# Side-chain swaps in an antibody Fv modelled against an antibiotic biosynthesis monooxygenase

The target is an antibiotic biosynthesis monooxygenase from Acetobacteraceae, or possibly one domain of it: MSERTAFVVIAEFVARPERMGDFLVECRADAASSVGLEPGCRSFDAVVPDDAPDHVVLYEVYDSAAAFAAHKATAHYARFAQAVAEMTVGTPVVRSCTRVG

The starting binder is an antibody Fv: VH: EVQLVESGGVLVKPGGSLKLSCAASGFTFSKYFMSWVRQTPEKRLEWVATISSKSKYIYYTDDVKGRFTVSRDNARNNLFLQMSHLRSEDTGIYYCSRVLRLFVLDFWGRGTTLTVSS VL: DIQMTQSPTSLSVSVGETVTITCRISENIHDMLAWYQQKEGKSPQLLVYAADKLADGVPSRFSGSGSGTQYSLKINSLQSEDFGNYYCQHTFKFPLTFGGGTKVEIK

Predicted structure:
Amino acid sequence: MSERTAFVVIAEFVARPERMGDFLVECRADAASSVGLEPGCRSFDAVVPDDAPDHVVLYEVYDSAAAFAAHKATAHYARFAQAVAEMTVGTPVVRSCTRVG
Amino acid sequence: EVQLVESGGVLVKPGGSLKLSCAASGFTFSKYFMSWVRQTPEKRLEWVATISSKSKYIYYTDDVKGRFTVSRDNARNNLFLQMSHLRSEDTGIYYCSRVLRLFVLDFWGRGTTLTVSS
Amino acid sequence: DIQMTQSPTSLSVSVGETVTITCRISENIHDMLAWYQQKEGKSPQLLVYAADKLADGVPSRFSGSGSGTQYSLKINSLQSEDFGNYYCQHTFKFPLTFGGGTKVEIK
């Protein structure tokens, strides 16, 4: 089966509040590297809910599931995974999604 | 419609203790981080403390560690600042404020004045 | 602690003039900067968050700009209600320190 026209990942993290500034730096670095270095990454947005200043939601759009697998093999993903381990609490909520609009 | 009303500020002698209160209304208090900020007589603003929505995380400026305790009662929509070993440099207007959007203070109460003097 | 240097300390200006206030910071705060206004006898109010985003209800004559270690608040065509004190604050990490303030007063 050919890959769908978009493969979406939504990830939610809860940072330690004292590490939130550093975590946002890492989220921005992952976003910039993903869009800049991965031909299969269409967009990568990091947002913070207005009323939850210690939460980050990543909205990531890839060409396919294979493009997302390639993303997870990058050095910048490994750097981001280390930031998650050091700066966040609990288990991140990560969902692969079908784009319907 | 968001309201924050501080109370409890009075004249206290050095070494004394005092508890400030902040009554919140017009928003879901238990959802938000809250902060205390004080303003010195010289009009300088000083961050004092921040408490997370469920009190799991609490942060203080170094000057007040061990002397001040921030707490909250989410059932009654109240924020508190328990102060002890008060010093003259603690004199000022104490504001409670709601934390929003990347830790900014999007709404400030009216303030309550604490004077520490012999 | 992140050091915040706000300049000028005071300004004496007339209604209709353009005002610029600068905040210099000792390290990169990645646009996590707020501006507050305090009118005489009132509590502070948020003007700008995230360096350049206006808070709800703030007139468009206010604008924030800058990046890294230097940020500015601009007031175009200052109105009589704009006199008062202005403070920057970083929100990058604890402690969440404020600038020393800028008094904007009638010339």
């Amino acid at each position: 089966m050919s890959e769908r026209t978009a493969f979406v990942v939504i990830a939610e993290f809860v940072a330690r509040p004292e590490r939130m500034g550093d975590f946002l730096v890492e989220c921005r670095a992952d976003a910039a590297s993903s869009v800049g270095l991965e031909p299969g990454c269409r967009s990568f947005d990091a947002v913070v809910p207005d009323d939850a200043p210690d939460h980050v939601v990543l909205y990531e759009v890839y060409d396919s599931a294979a493009a997302f697998a390639a993303h997870k093999a990058t050095a910048h993903y490994a750097r981001f995974a280390q930031a998650v381990a050091e700066m966040t609490v609990g288990t991140p909520v990560v969902r692969s999604c079908t784009r319907v609009g | 419609e968001v309201q924050l009303v501080e109370s409890g500020g009075v004249l206290v002698k050095p070494g004394g203790s005092l508890k400030l209160s902040c009554a919140a209304s017009g928003f879901t208090f238990s959802k938000y981080f809250m902060s205390w900020v004080r303003q010195t007589p010289e009009k300088r603003l000083e961050w004092v403390a921040t408490i997370s929505s469920k009190s799991k995380y609490i942060y203080y400026t170094d000057d007040v560690k061990g002397r001040f305790t921030v707490s909250r009662d989410n059932a009654r929509n109240n924020l508190f600042l328990q102060m002890s070993h008060l010093r003259s440099e603690d004199t000022g207007i104490y504001y409670c404020s709601r934390v929003l959007r990347l830790f900014v203070l999007d709404f400030w109460g009216r303030g309550t004045t604490l004077t520490v003097s012999s | 602690d992140i050091q915040m240097t706000q300049s000028p300390t005071s300004l004496s200006v007339s209604v209709g003039e353009t005002v610029t206030i600068t905040c210099r910071i000792s390290e990169n705060i990645h646009d996590m900067l707020a501006w507050y206004q305090q009118k005489e006898g009132k509590s502070p109010q948020l003007l700008v968050y995230a360096a350049d985003k206006l808070a709800d209800g703030v007139p468009s004559r206010f604008s924030g700009s800058g990046s890294g270690t230097q940020y500015s608040l601009k007031i175009n065509s200052l109105q009589s209600e704009d006199f008062g004190n202005y403070y920057c604050q970083h929100t990058f990490k604890f402690p969440l320190t404020f600038g020393g303030g800028t008094k904007v007063e009638i010339k």

The site on the target has a helical part (Pro17, Glu18, Met20, Gly21, Asp22, Leu24, Val25, Arg28) and an acidic loop part (Val48, Pro49, Asp50, Asp51, Pro53, Asp54). Initially, VH covers the loop and reaches Pro17, Glu18 and Met20, while VL lies along the helical surface. Antibody residues carry a VH or VL label and are numbered sequentially along each chain.

All structures and outcomes here are computed predictions, and no binding has been measured. Each step is made on, and compared with, the reference: the best design so far, at first the starting Fv.

## Step 1: VH Tyr32Gly/Arg101Pro and VL His30Lys/Phe94Val

Computed binding drops steeply, and the model cannot place the Fv reliably. In the reference, VH Tyr32 rests on target Asp51, and VH Arg101 holds target Asp50 by a salt bridge and a backbone hydrogen bond. Proline lacks both the charge and the backbone NH, though any of the swaps could be responsible.

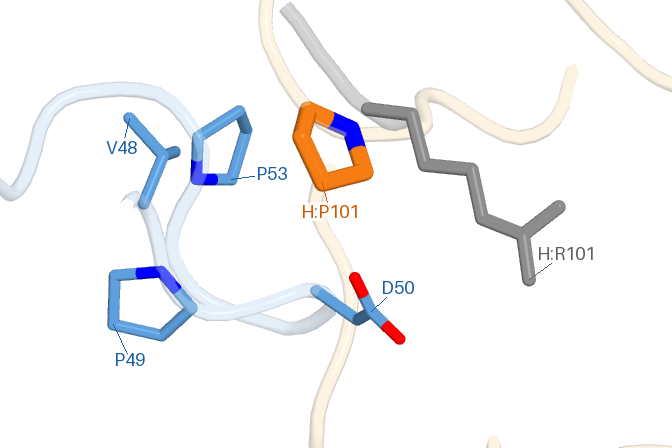
VH Arg101Pro beside target Val48, Asp50 and Pro53, with the old side chain gray, the new one orange and target residues blue. Throughout, dashed lines are the polar contacts of just the one model drawn; some don't hold up in repeat predictions, and the text doesn't count them.

## Step 2: VH Arg101Ser

Predicted affinity is essentially unchanged, and the reference stands. Serine gives up the salt bridge to target Asp50 but keeps the backbone hydrogen bond and adds packing against target Val48. The positive charge therefore appears dispensable.

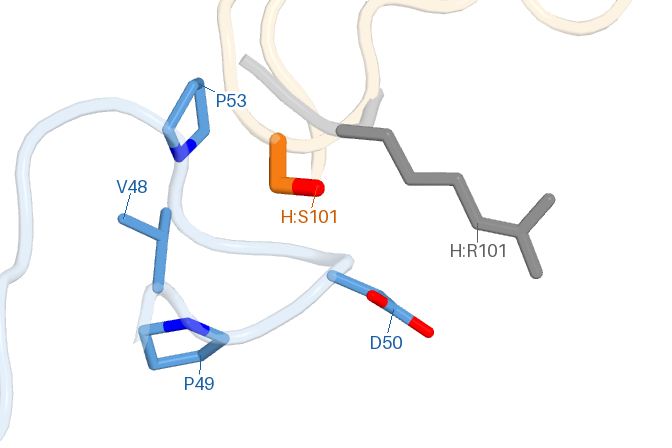
VH Arg101Ser with target Val48, Pro49 and Asp50.

## Step 3: VH Tyr32Ser/Phe33Tyr/Tyr59Arg and VL Met32Leu

This variant ranks level with the reference and is not kept. VH Tyr33 gains a hydrogen bond to target Asp54, and VH Arg59 forms a salt bridge with target Glu18. However, VH residues 33, 59 and 103 lose their packing on target Pro17, VH Ser32 leaves target Asp51, and VL Leu32 leaves target Gly21. New polar bonds may simply offset lost packing.

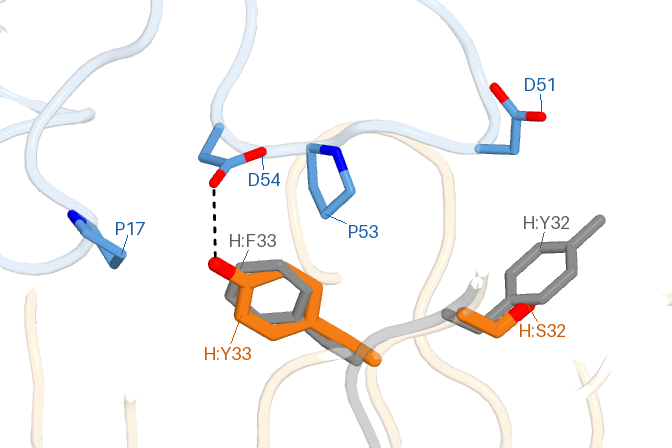
VH Phe33Tyr/Tyr32Ser near target Pro17, Asp51, Pro53 and Asp54.

## Step 4: VH Phe33Leu/Tyr59Asn and VL Phe92Leu

The result is a large predicted loss, with no dependable binding geometry. Each swap removes an aromatic ring: the VH pair had covered target Pro17, and VL Phe92 had lain on target Gly21 and Val25. Flat rings suit exposed proline and glycine, which smaller side chains probably cover less well.

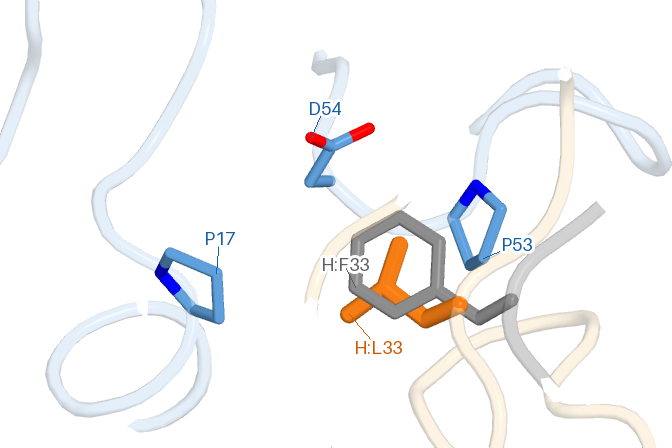
VH Phe33Leu facing target Pro17, Pro53 and Asp54.

## Step 5: VH Tyr32Phe/Leu100Phe/Leu102Tyr/Phe103Asp

The design ranks far worse, and its placement is uncertain. VH Phe103 had occupied a nonpolar patch formed by target Pro17, Met20 and Pro53. Aspartate there would bury a charge near an acidic loop, a plausible cost that cannot be separated from the other swaps.

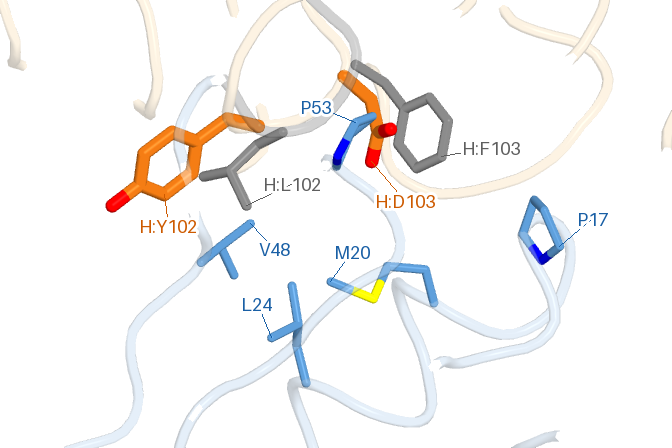
VH Phe103Asp/Leu102Tyr laid onto the reference pose, near target Pro17, Met20, Val48 and Pro53.

## Step 6: VH Tyr59Gln/Leu102Ile and VL Phe92Ala

These swaps are predicted to diminish binding sharply, leaving no trustworthy complex. Alanine would uncover target Gly21 and Val25, and glutamine removes a ring from target Pro17. Isoleucine keeps the nonpolar character facing target Val48 but changes its shape.

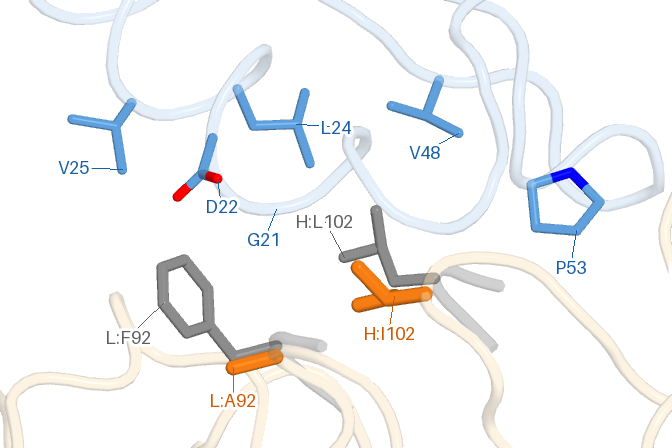
VH Leu102Ile and VL Phe92Ala laid onto the reference pose, near target Gly21, Val25 and Val48.

## Step 7: VH Lys31Thr/Tyr59Ala and VL Phe92Trp/Phe94Tyr

Predicted affinity falls a long way, and the model settles on no clear orientation. The VH swaps remove the side chains that bonded to target Asp51 and Glu18. The VL positions stay aromatic, but the larger side chains may crowd the helical surface.

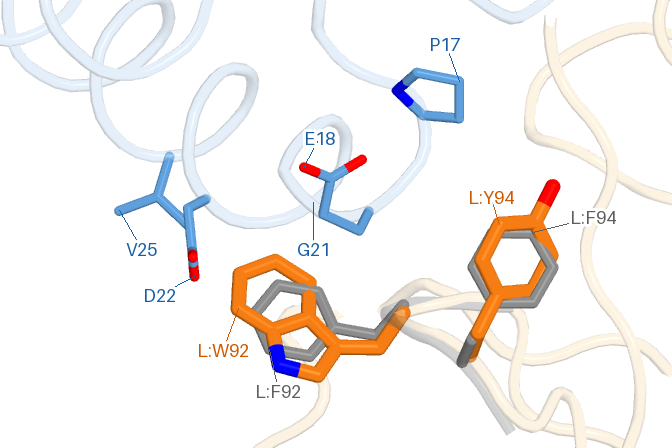
VL Phe92Trp/Phe94Tyr against target Pro17, Glu18, Gly21 and Val25.

## Step 8: VH Lys31His/Leu100Lys/Leu102Lys/Phe103Ile

Computed binding goes far down, without a credible docking. Lysines might seem suited to an acidic loop, but VH Leu102 had faced the nonpolar target Val48. The variant also removes the VH Phe103 ring from target Met20 and Pro53.

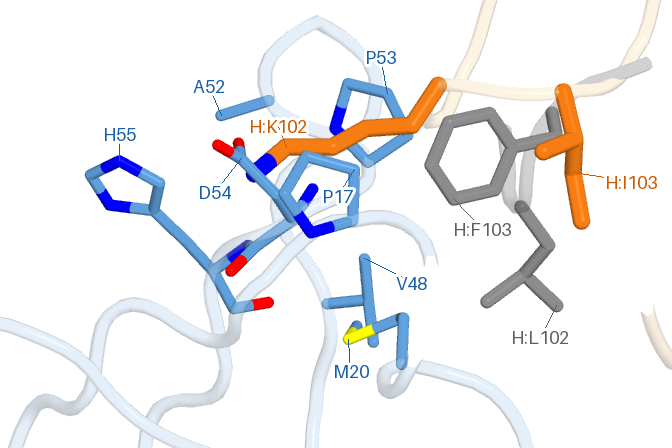
VH Leu102Lys/Phe103Ile laid onto the reference pose, near target Met20, Val48 and Pro53.

## Step 9: VH Lys31His/Tyr32Lys/Arg101Tyr

A heavy predicted loss follows, again with the complex unresolved. The side chains that formed salt bridges to target Asp50 and Asp51 are both replaced. Since step 2 tolerates losing the arginine, tyrosine's rigid bulk or the changes facing target Asp51 are likelier causes.

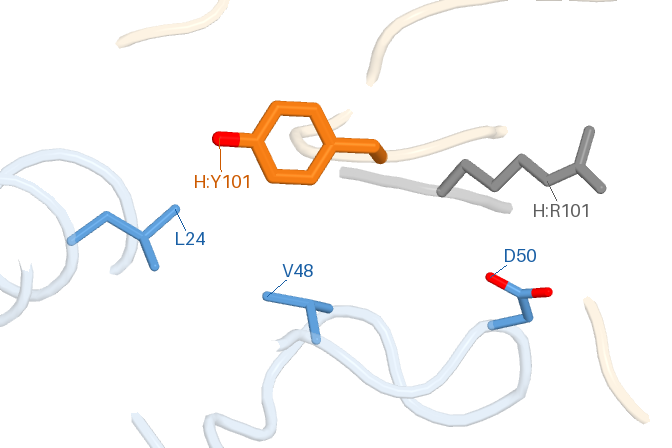
VH Arg101Tyr beside target Leu24, Val48 and Asp50.

## Step 10: VH Phe33Trp and VL His30Asn/Met32Leu

This combination is predicted to boost binding and becomes the reference. VH Trp33 spans target Pro17, Pro53 and Asp54 as phenylalanine did, perhaps more fully with its broader ring. VL Asn30 preserves the contacts with target Val25 and Arg28, while VL Leu32 keeps target Leu24 and releases Gly21.

VL Phe92 gains a backbone hydrogen bond to target Gly21, although some packing on target Pro17 and Glu18 is lost. No single swap can be credited.

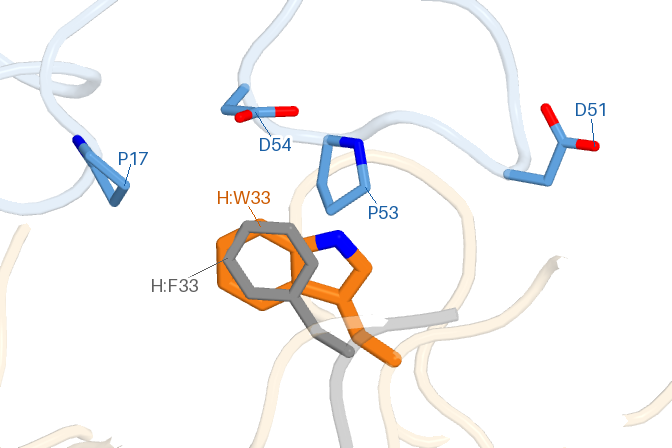
VH Phe33Trp over target Pro17, Pro53 and Asp54.

## Step 11: VH Leu100Asn/Asp106Gly and VL Ile29Val/Leu96Phe

Predicted affinity rises, and all these swaps enter the reference. VH Leu100 had packed against target Asp50 and Asp51, whereas asparagine hydrogen-bonds to Asp50, a natural partner for its amide. VH Val99 now meets target Pro53, and the new backbone bond from VL Phe92 disappears. The other swapped residues make no lasting target contact, so any contribution is presumably indirect, through loop shape or reduced negative charge.

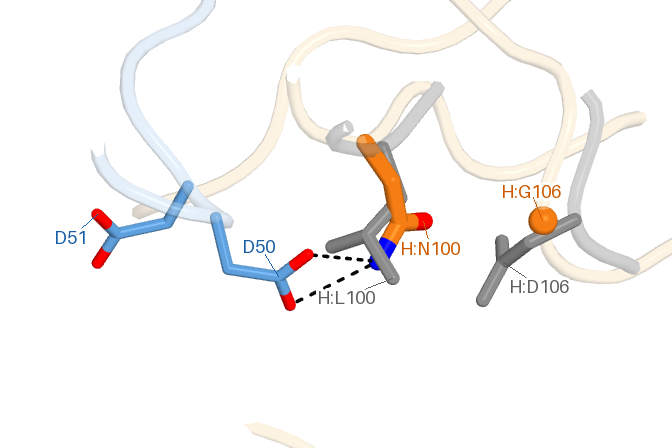
VH Leu100Asn/Asp106Gly with target Asp50 and Asp51.

## Step 12: VH Phe103Glu and VL Asn30Asp/Leu32Phe/Phe92Arg

The variant ranks far worse, and no convincing complex emerges. Charged side chains replace the rings on target Met20 and Pro53 and on target Gly21. These surfaces offer little to repay the cost of stripping water from a charge, which may explain the loss.

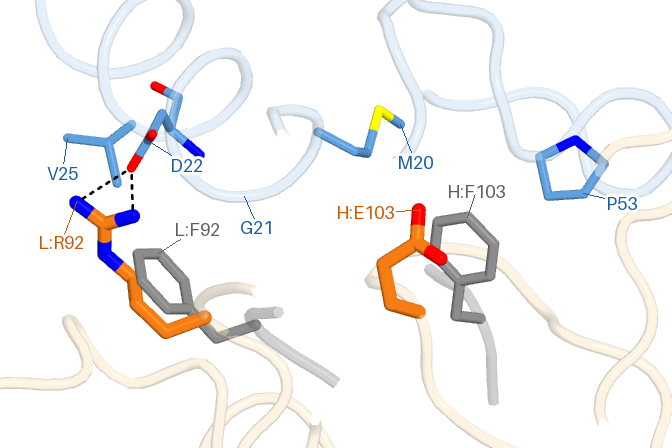
VL Phe92Arg and VH Phe103Glu near target Met20, Gly21, Val25 and Pro53.

## Step 13: VH Tyr32His/Tyr57Phe and VL Asn30Phe/Leu32Met

Computed binding goes down, so the reference is retained. Every swapped position keeps its target partners, and VL Met32 even regains target Gly21. Elsewhere, VH Val99 loses target Pro53 and VH Asn100 loses target Asp50, suggesting an indirect shift of CDR-H3.

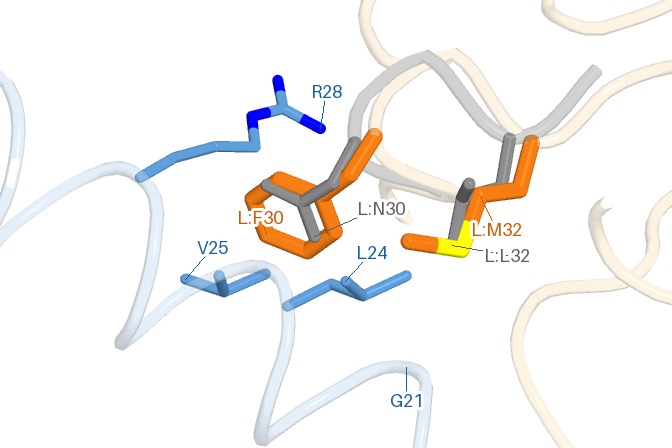
VL Asn30Phe/Leu32Met along target Gly21, Leu24, Val25 and Arg28.

## Step 14: VH Arg101Ser

The swap brings a predicted gain and is adopted. Serine trades arginine's salt bridge and backbone bond with target Asp50 for a hydrogen bond to the backbone of target Val48, while still packing on both. VH Tyr32 now also reaches target Asp50, and VH Asn100 lets go of it. The same swap is neutral in step 2, so its value evidently depends on the changes accumulated since.

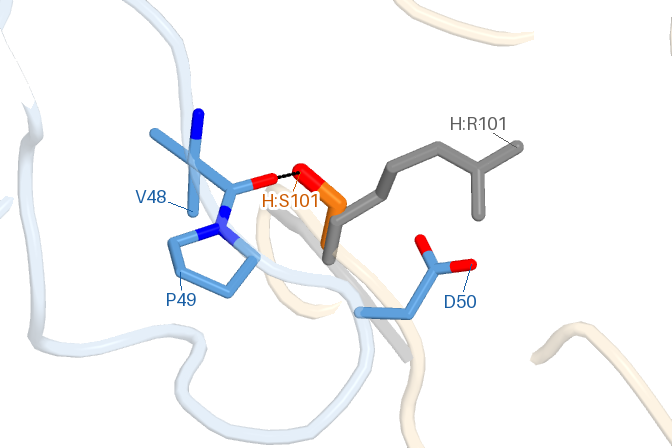
VH Arg101Ser next to target Val48, Pro49 and Asp50.

## Step 15: VH Trp33Phe/Ser101Pro and VL Asn30His

Predicted affinity falls sharply. VH Phe33 and VL His30 keep the same target partners, but VH Pro101 cannot donate serine's hydrogen bond to target Val48. VH Leu102 also loses target Val48, VH Tyr32 loses target Asp50, and the salt bridge between VL Asp31 and target Arg28 breaks. Restored packing on target Pro17 and Glu18 apparently does not compensate.

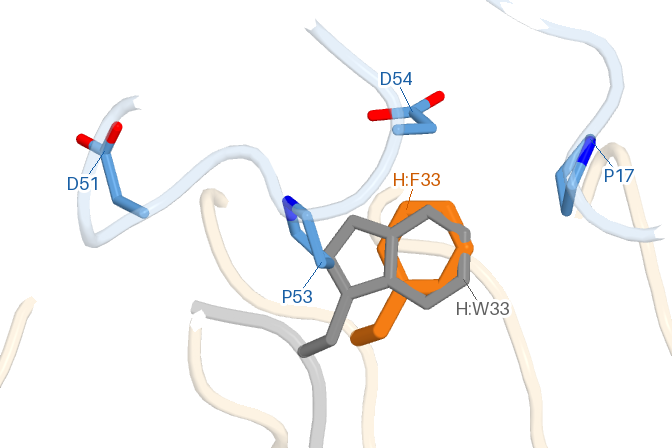
VH Trp33Phe opposite target Pro17, Pro53 and Asp54.

## Step 16: VH Tyr32Arg/Phe103Trp and VL Asn30Leu/Phe94Met

These swaps are predicted to diminish binding greatly, and the Fv's position becomes uncertain. Tryptophan may be too large for the space VH Phe103 fills by target Met20 and Pro53. VH Tyr32 also surrenders its ring against target Asp50 and Asp51, so the cause remains open.

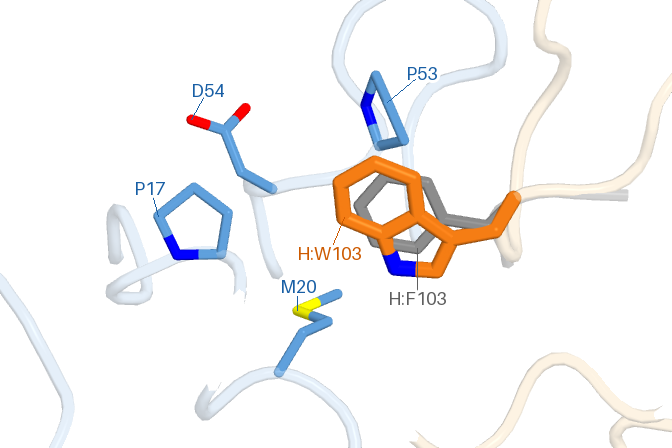
VH Phe103Trp near target Pro17, Met20 and Pro53.

## Step 17: VH Trp33Phe/Asn100Ser/Ser101Arg and VL Leu32Met

Computed binding goes down markedly. VH Arg101 recovers its salt bridge and backbone bond with target Asp50, and VH Ser100 bonds to that residue's backbone. The hydrogen bond to target Val48 is lost, as is VH Tyr32's packing on target Asp50. The contacts alone do not explain so large a drop, although this variant, like step 15, gives up both VH Trp33 and VH Ser101.

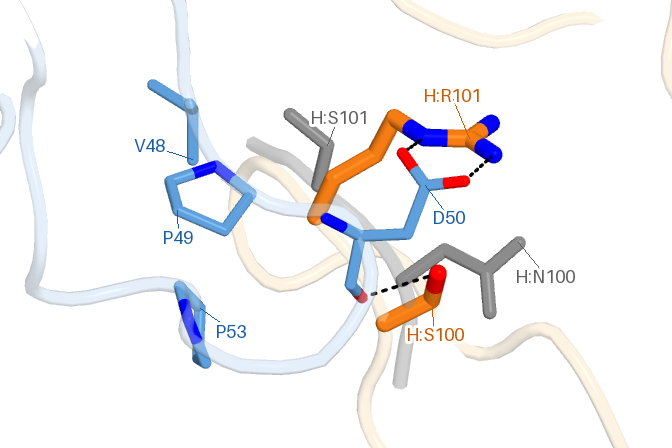
VH Ser101Arg/Asn100Ser beside target Val48, Asp50 and Pro53.

## The resulting design

The best design is that of step 14, carrying VH Phe33Trp/Leu100Asn/Arg101Ser/Asp106Gly and VL Ile29Val/His30Asn/Met32Leu/Leu96Phe. It ranks far better than the starting Fv, and its predicted interface is confident.

Its sequence is: VH: EVQLVESGGVLVKPGGSLKLSCAASGFTFSKYWMSWVRQTPEKRLEWVATISSKSKYIYYTDDVKGRFTVSRDNARNNLFLQMSHLRSEDTGIYYCSRVNSLFVLGFWGRGTTLTVSS VL: DIQMTQSPTSLSVSVGETVTITCRISENVNDLLAWYQQKEGKSPQLLVYAADKLADGVPSRFSGSGSGTQYSLKINSLQSEDFGNYYCQHTFKFPFTFGGGTKVEIK

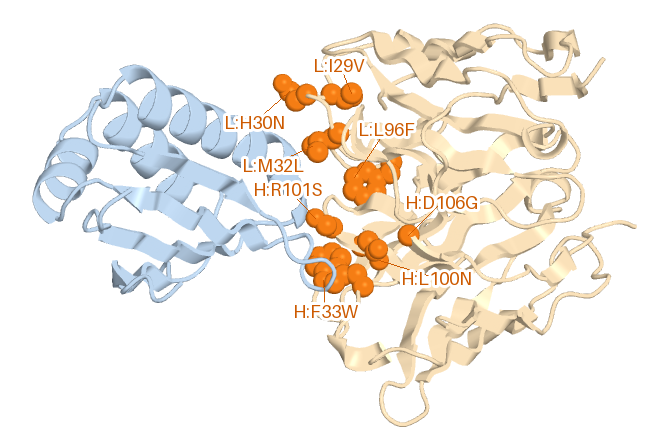
The whole final complex, with the target pale blue, the binder pale orange and side chains that differ from the start as orange spheres.

## What the target wants from a binder

The predictions favor aromatic cover for the target's nonpolar surfaces: VH Trp33 across Pro17 and Pro53, VH Tyr57 and Tyr59 on Pro17, VH Phe103 on Met20 and Pro53, and VL Phe92 on Gly21 and Val25. Leucines at VH 102 and VL 32 suit target Val48 and Leu24.

At the acidic loop, they favor neutral partners, with VH Tyr32 against target Asp50 and Asp51 and a small VH Ser101 bonding to the backbone of target Val48. Serine is the only swap whose predicted benefit is isolated, and it appears only in the later background. Polar contacts complete the rim: VH Tyr59 with target Glu18, and VL Asn30 and Asp31 with target Arg28.

The predictions disfavor proline at VH 101, charges on the nonpolar patches, and replacing VH Leu102, VH Phe103 or VL Phe92. Every variant with such a change ranks far worse, though each carries other swaps as well.